Q: The target is a type III toxin-antitoxin system ToxN/AbiQ family toxin from Lactobacillales.

Target sequence: MKLYNVEDNYVDFLKTFDSKVPDNKIEKRPFVGVVFTISGYNFFAPLSSPKLKHRRMSNAADFHKINGGSQGAINFNNMIPIPNSELILIDIDNITDEDYKNLLNSQLRFINSVQEILKKKAEKLYRLVGSDDRILSNNQIKIKQRCINFGLLQEKMQEFK

Starting antibody Fv, numbered sequentially along each chain: VH: QITLKESGPTLVKPTQTLTLTCTFSGFSLNTADIDISWIRQPPGKALEWLASIDYLDWEEYNPSLKSRLTVTKDTSKNQVVLTMTNMDPVDTATYYCARADDDIFDYWGQGTLVTVSS VL: DIQMTQSPSSLSTSVGDRVTITCRASQDITNRLAWYQQKPGKAPKLLIYDASHLFSGVASRFSGSGSGTDFTFTISSLQPEDVATYFCQQGQDVLPTFGQGTKLEIK

A: All structures and binding outcomes here are computed predictions, with no measurements behind them.

Q: Give me a call on VH N30->D, L56->N and D57->H with VL D93->L: keep, cut, or indifferent? VH N30 contacts target K20, N78, Q145 and R146, VH L56 meets target M57, F63 and R146, VH D57 pairs with that arginine, and VL D93 grazes target L52.

A: Cut; predicted binding worsens sharply. The variant has no reliable pose. Losing several contacts around target R146 together may be responsible.

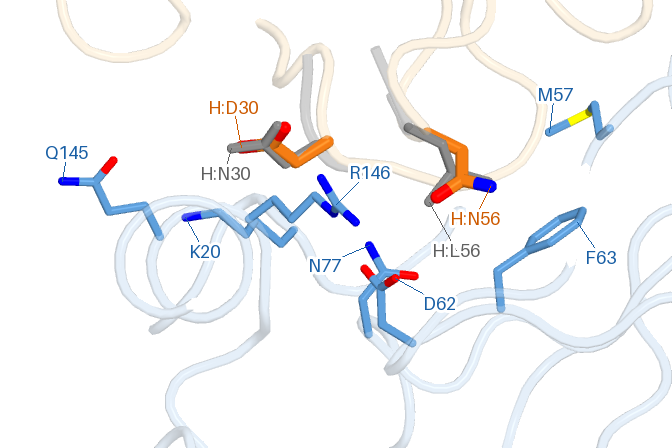
VH N30->D and L56->N near target K20, M57, F63 and R146, with old side chains gray, new ones orange and target residues blue. Throughout, dashed lines are the polar contacts of just the one model drawn; the text counts only contacts that most of the models share.

Q: Suppose someone swaps in VH A32->F and VL Q92->M. VH A32 contacts target N75 and N78, while VL Q92 brushes target L52. Is that an upgrade?

A: No, a predicted downgrade. VH F32 reaches target P22, R29, P46 and S48 too, and VL M92 stays peripheral. But VH S28 loses its packing and VH N30 its bond to target N78, suggesting the ring displaces the loop.

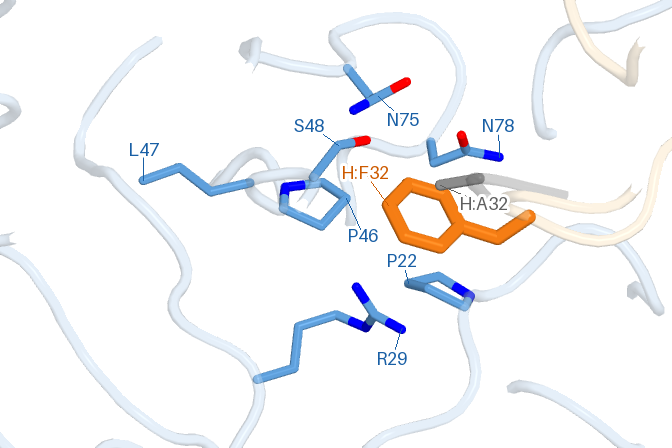
VH A32->F among target P22, R29, P46 and N75.

Q: If we make VH T31->N, Y55->H and E60->W with VL V94->D, do we lose affinity? In order, they contact target S19, K20 and P22; N75; R56; and L52.

A: Yes, predicted affinity falls. VH N31 bonds to target V21's backbone instead, VH H55 keeps only its hydrogen bond, and VH W60 lies against target K53, R56 and M57. VL D94 takes over the salt bridge to target R56, which may not repay the lost packing.

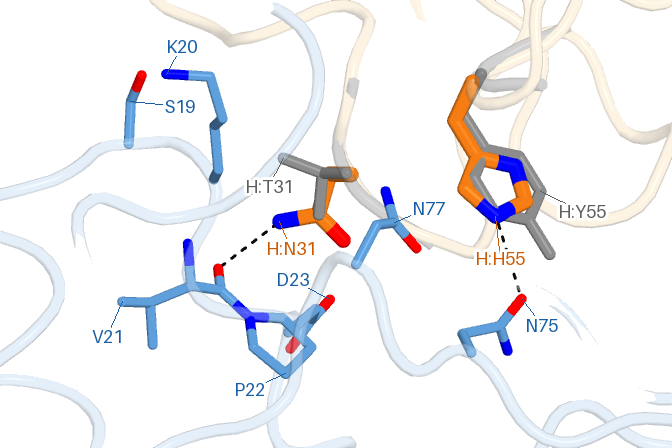
VH T31->N and Y55->H near target K20, V21 and N75.

Q: What happens to binding with VH S28->R and VL Q92->A? VH S28 rests against target S19 and K20, and VL Q92 skims target L52.

A: It likely drops a long way, and no dependable pose emerges. Arginine beside target K20 could be repelled, though that is an inference.

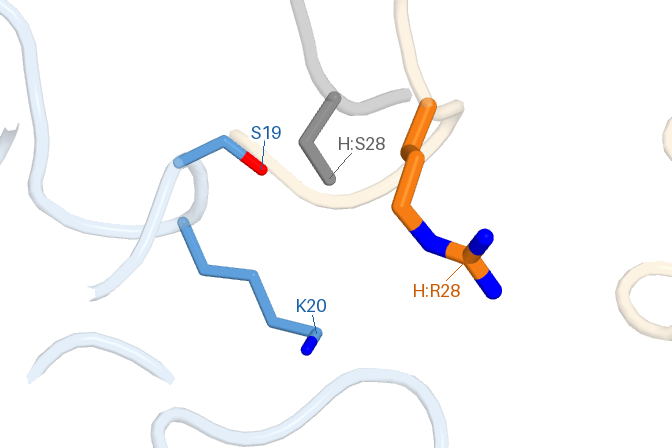
VH S28->R beside target S19 and K20.

Q: Is it correct that VH N30->D, Y55->I, W58->L and D103->T together outperform the reference? The old residues respectively meet target K20, N78, Q145 and R146; N75; K53, R56 and M57; and K51.

A: Incorrect; the variant is predicted to underperform badly. Its placement is uncertain, but removing two aromatic rings plausibly costs much of the packing.

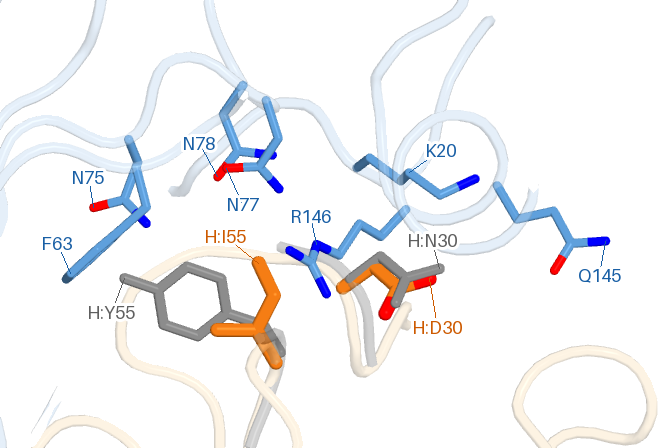
VH N30->D and Y55->I near target K20, N75, N78 and R146.

Q: Keep, cut, or indifferent on VH D35->I with VL D93->P? VH D35 has no lasting target contact, and VL D93 just reaches target L52.

A: Cut; modelled binding worsens. VH I35 and VL P93 only graze target K53 and L52, respectively, while VH D33 loses its salt bridge to target K51. Removing an acid near these lysines may weaken the charge match.

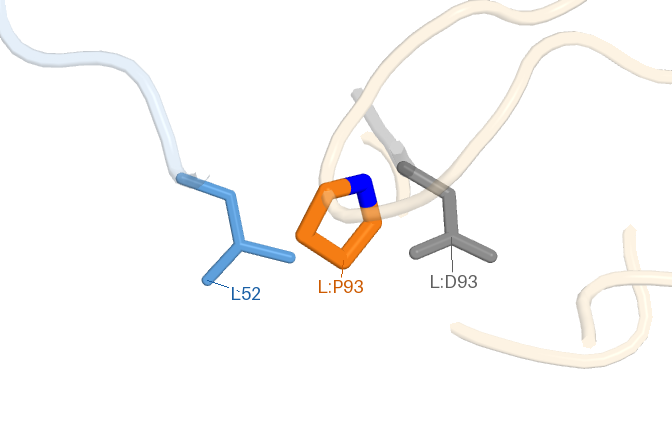
VL D93->P beside target L52.

Q: Suppose we swap in VH N30->W and D54->R. VH N30 sits against target K20 and R146, and VH D54 pairs with target K53. Would that be an upgrade?

A: No, a steep predicted downgrade, without a trustworthy pose. A positive charge facing target K53 probably turns attraction into repulsion, and tryptophan may crowd its site.

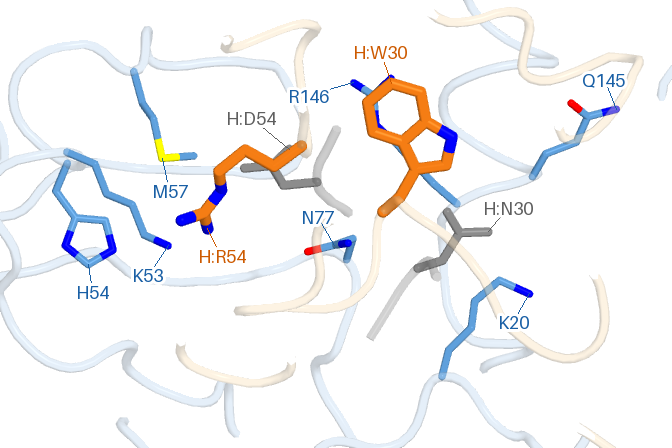
VH N30->W and D54->R near target K20, K53 and R146.

Q: Do we lose affinity with VH S28->D, Y55->P, D57->N and D101->T? The first touches target S19 and K20, the second target N75, and the acids pair with target R146 and K25.

A: Yes, expected affinity falls greatly, and the complex cannot be placed reliably. Two salt-bridging acids disappear, and proline may distort CDR-H2.

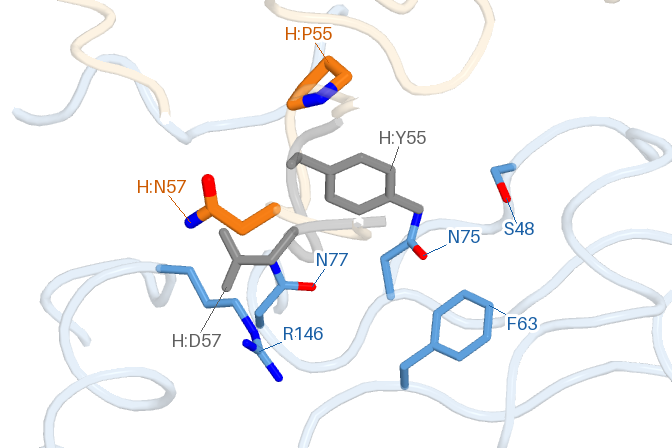
VH Y55->P and D57->N near target N75, N77 and R146.

Q: What happens in the variant with VH S28->M and D103->E? The serine lies against target S19 and K20, the aspartate against target K51.

A: Binding likely goes far down. Both side chains lengthen without changing charge, so crowding is possible, but there is no credible pose to explain the loss.

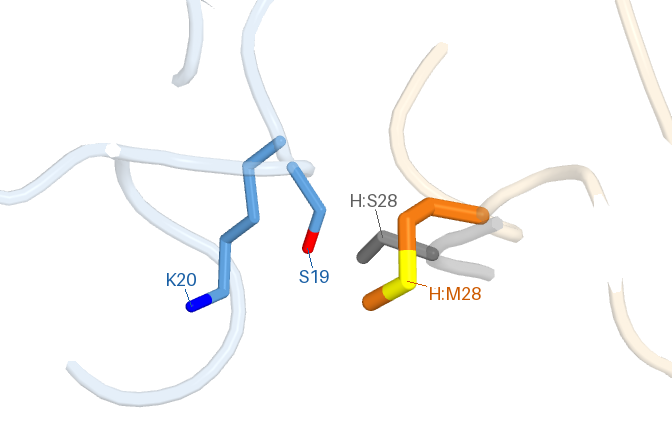
VH S28->M beside target S19 and K20.

Q: Is it correct that VH W58->Y with VL V94->T outperforms the reference? VH W58 covers target K53, R56 and M57, and VL V94 touches target L52.

A: Correct; it is predicted to bind better and becomes the reference. VH Y58 still packs against target K53 and M57, VL T94 against target L52 and K53, and both hydrogen-bond to target R56. Hydroxyls seem to suit this charged helix, though neither substitution is isolated.

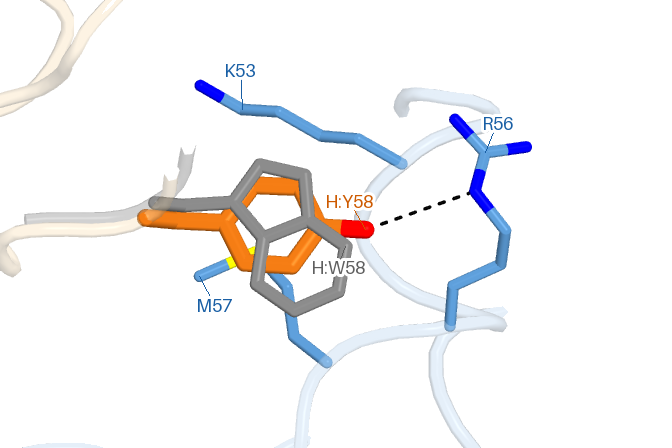
VH W58->Y against target K53, R56 and M57.

Q: Give me a call on VH N30->P and A32->V. VH N30 leans on target K20 and R146, VH A32 on target N75, and both backbones bond to target N78.

A: Keep; predicted binding improves, and both carry forward. Those contacts survive, and VH V32 adds target P22 and P46. VH S28 gains a hydrogen bond to target S19 and VH D103 a salt bridge to target K51, though VH D33 loses its bond to target S48. Valine may fill space that phenylalanine overfills, while proline may steady the loop.

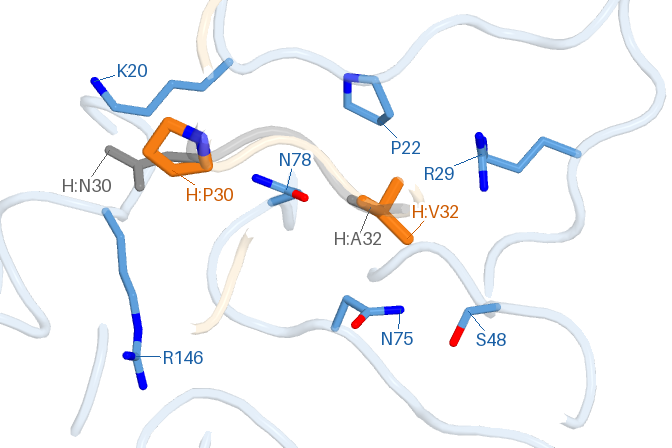
VH A32->V and N30->P among target K20, P22, N75 and N78.

Q: Suppose someone adds VH Y55->N, L56->N and D103->Q with VL Q92->Y. The VH residues respectively contact target N75; M57, F63 and R146; and K51. VL Q92 now has no stable partner. An upgrade?

A: Yes, a predicted upgrade, and the new reference. VH N56 stays against target M57 and F63 and bonds to target N75 and N77, perhaps compensating as VH N55 recedes. VH Q103 touches target K51 without a salt bridge, and VL Y92 grazes target L52. VH V32 and D33 also gain contacts, so the credit cannot be assigned.

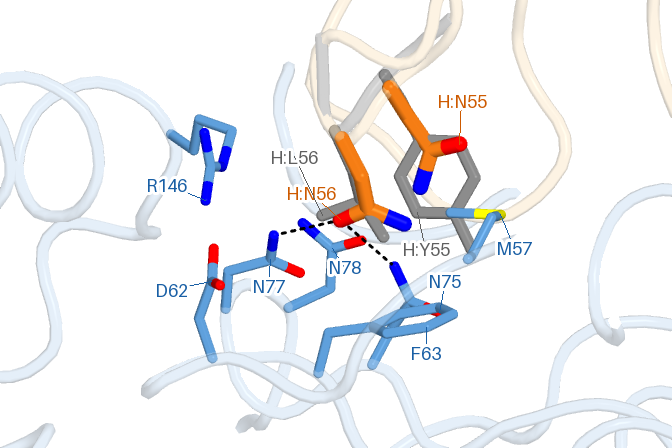
VH L56->N and Y55->N near target M57, F63, N75 and N77.

Q: If we make VH S28->Y, D54->E and D101->G with VL T94->I, do we lose affinity? VH S28 bonds to target S19, the acids pair with target K53 and K25, and VL T94 meets target L52 and K53.

A: Yes, computed affinity falls steeply, leaving no convincing pose. Bulk at VH position 28 and losing the partner for target K25 are both possible causes.

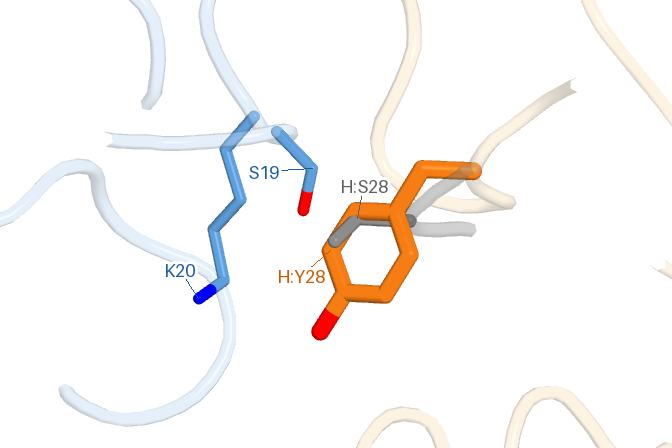
VH S28->Y beside target S19 and K20.

Q: What happens with VH S28->H, P30->H and Y58->D plus VL T94->D? In order, they contact target S19 and K20; K20, N78 and R146; K53, R56 and M57; and L52 and K53.

A: Binding likely goes down sharply. VH H28 keeps its packing but not its hydrogen bond, VH H30 leaves target K20, and VH D58 scarcely reaches target M57. New salt bridges, VL D94 to target R56 and VH D35 to target K53, apparently cannot offset those losses.

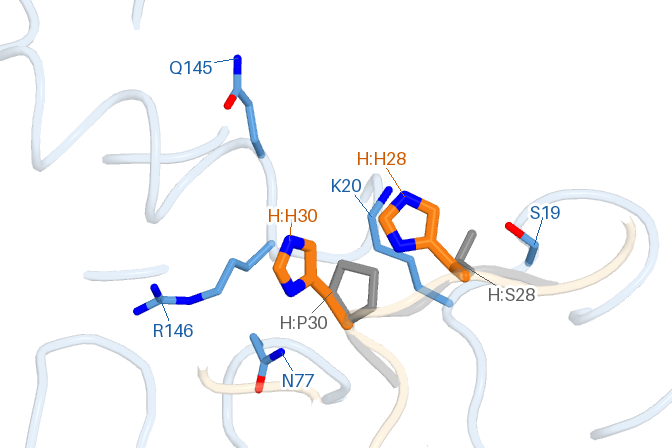
VH P30->H and S28->H near target S19, K20 and R146.

Q: Is it correct that VH N55->Y, Y58->W and Q103->D with VL T94->V outperform the reference? VH N55 skims target N75, N77 and R146, VH Q103 touches target K51, and the other two share target L52, K53, R56 and M57.

A: Incorrect; the variant is predicted to underperform severely, with no settled pose to explain why. All four restore starting residues, so their value probably depends on neighbours that have since changed, such as VH N56.

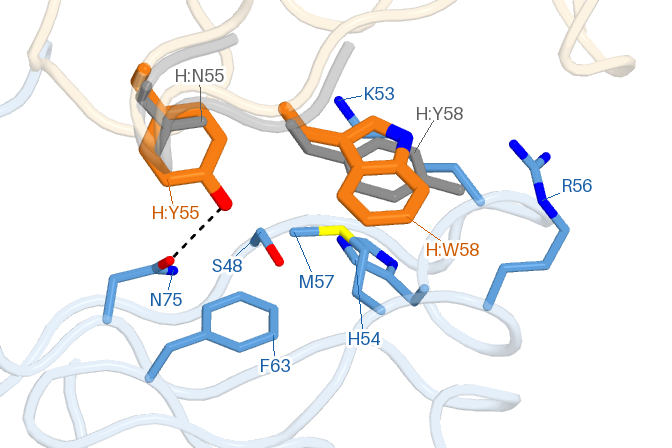
VH Y58->W and N55->Y near target K53, R56, M57 and N75.

Q: What is your call on VH T31->D, D33->T, D57->Q and D101->Y? VH T31 bonds to target K20's backbone. The acids pair respectively with target R29 and K51; R146; and K25.

A: Cut; modelled binding is far worse. The new contacts are uncertain, but stripping three acids from a basic surface is a likely cause.

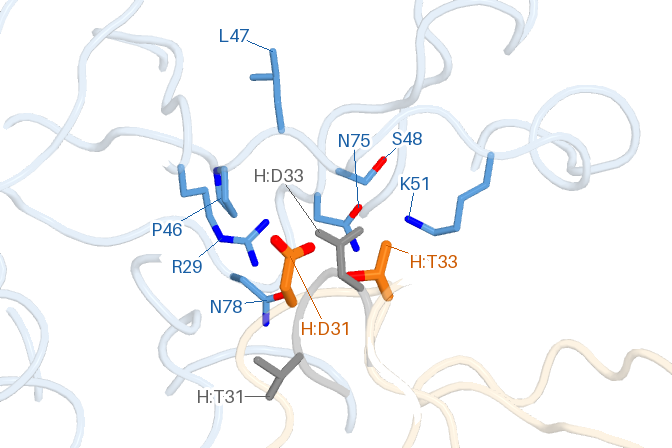
VH D33->T and T31->D, laid onto the reference's pose, near target R29, S48 and K51.

Q: Suppose someone swaps in VH D35->E and I104->V with VL F55->Y and L95->S. None of the old residues holds a steady target contact. Would that be an upgrade?

A: Yes, a predicted upgrade, and all four are kept. VH E35 forms a salt bridge with target K53, probably thanks to its extra reach, and VL T94 regains its bond to target R56, while VH D33 loses some contact with target S48 and S49. The other three stay off the interface, though indirect contributions are possible.

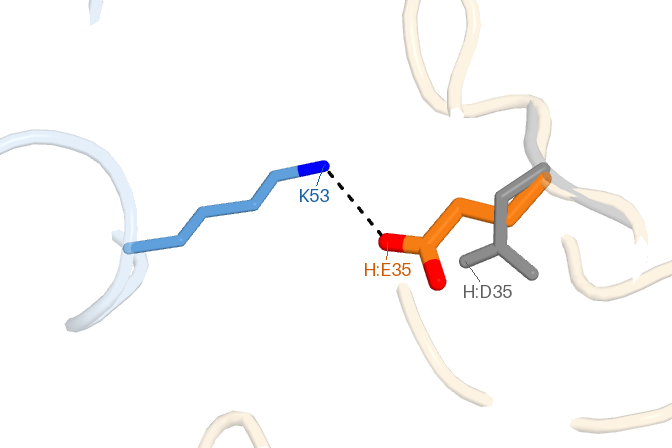
VH D35->E beside target K53.

Q: Which design comes out best overall?

A: That variant, predicted to bind far better than the start: VH: QITLKESGPTLVKPTQTLTLTCTFSGFSLPTVDIEISWIRQPPGKALEWLASIDNNDYEEYNPSLKSRLTVTKDTSKNQVVLTMTNMDPVDTATYYCARADDQVFDYWGQGTLVTVSS VL: DIQMTQSPSSLSTSVGDRVTITCRASQDITNRLAWYQQKPGKAPKLLIYDASHLYSGVASRFSGSGSGTDFTFTISSLQPEDVATYFCQQGYDTSPTFGQGTKLEIK

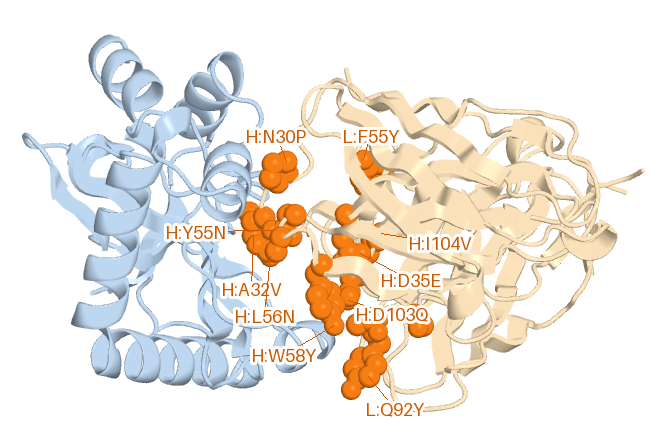
The final complex, with the target pale blue, the binder pale orange and side chains that differ from the start as orange spheres.

Q: What does this target want from a binder?

A: The predictions favor acids facing its basic residues: VH D33 for target R29 and K51, VH D102 for target K51, VH E35 and D54 for target K53, VH E60 for target R56, VH D57 for target R146, and VH D101 for target K25.

They also favor a compact CDR-H1, with VH S28, P30 and T31 along target K20, and a modest hydrophobe, VH V32, between target P22, P46 and N75. Around target L52, K53, R56, M57 and F63, they prefer side chains that can both pack and hydrogen-bond, namely VH N56, VH Y58 and VL T94.

They disfavor replacing VH S28, putting rings larger than proline at VH 30 or 32, losing the aromatic at VH 58, and removing several salt-bridging acids at once. Every variant combines substitutions, so each single-position preference remains an inference.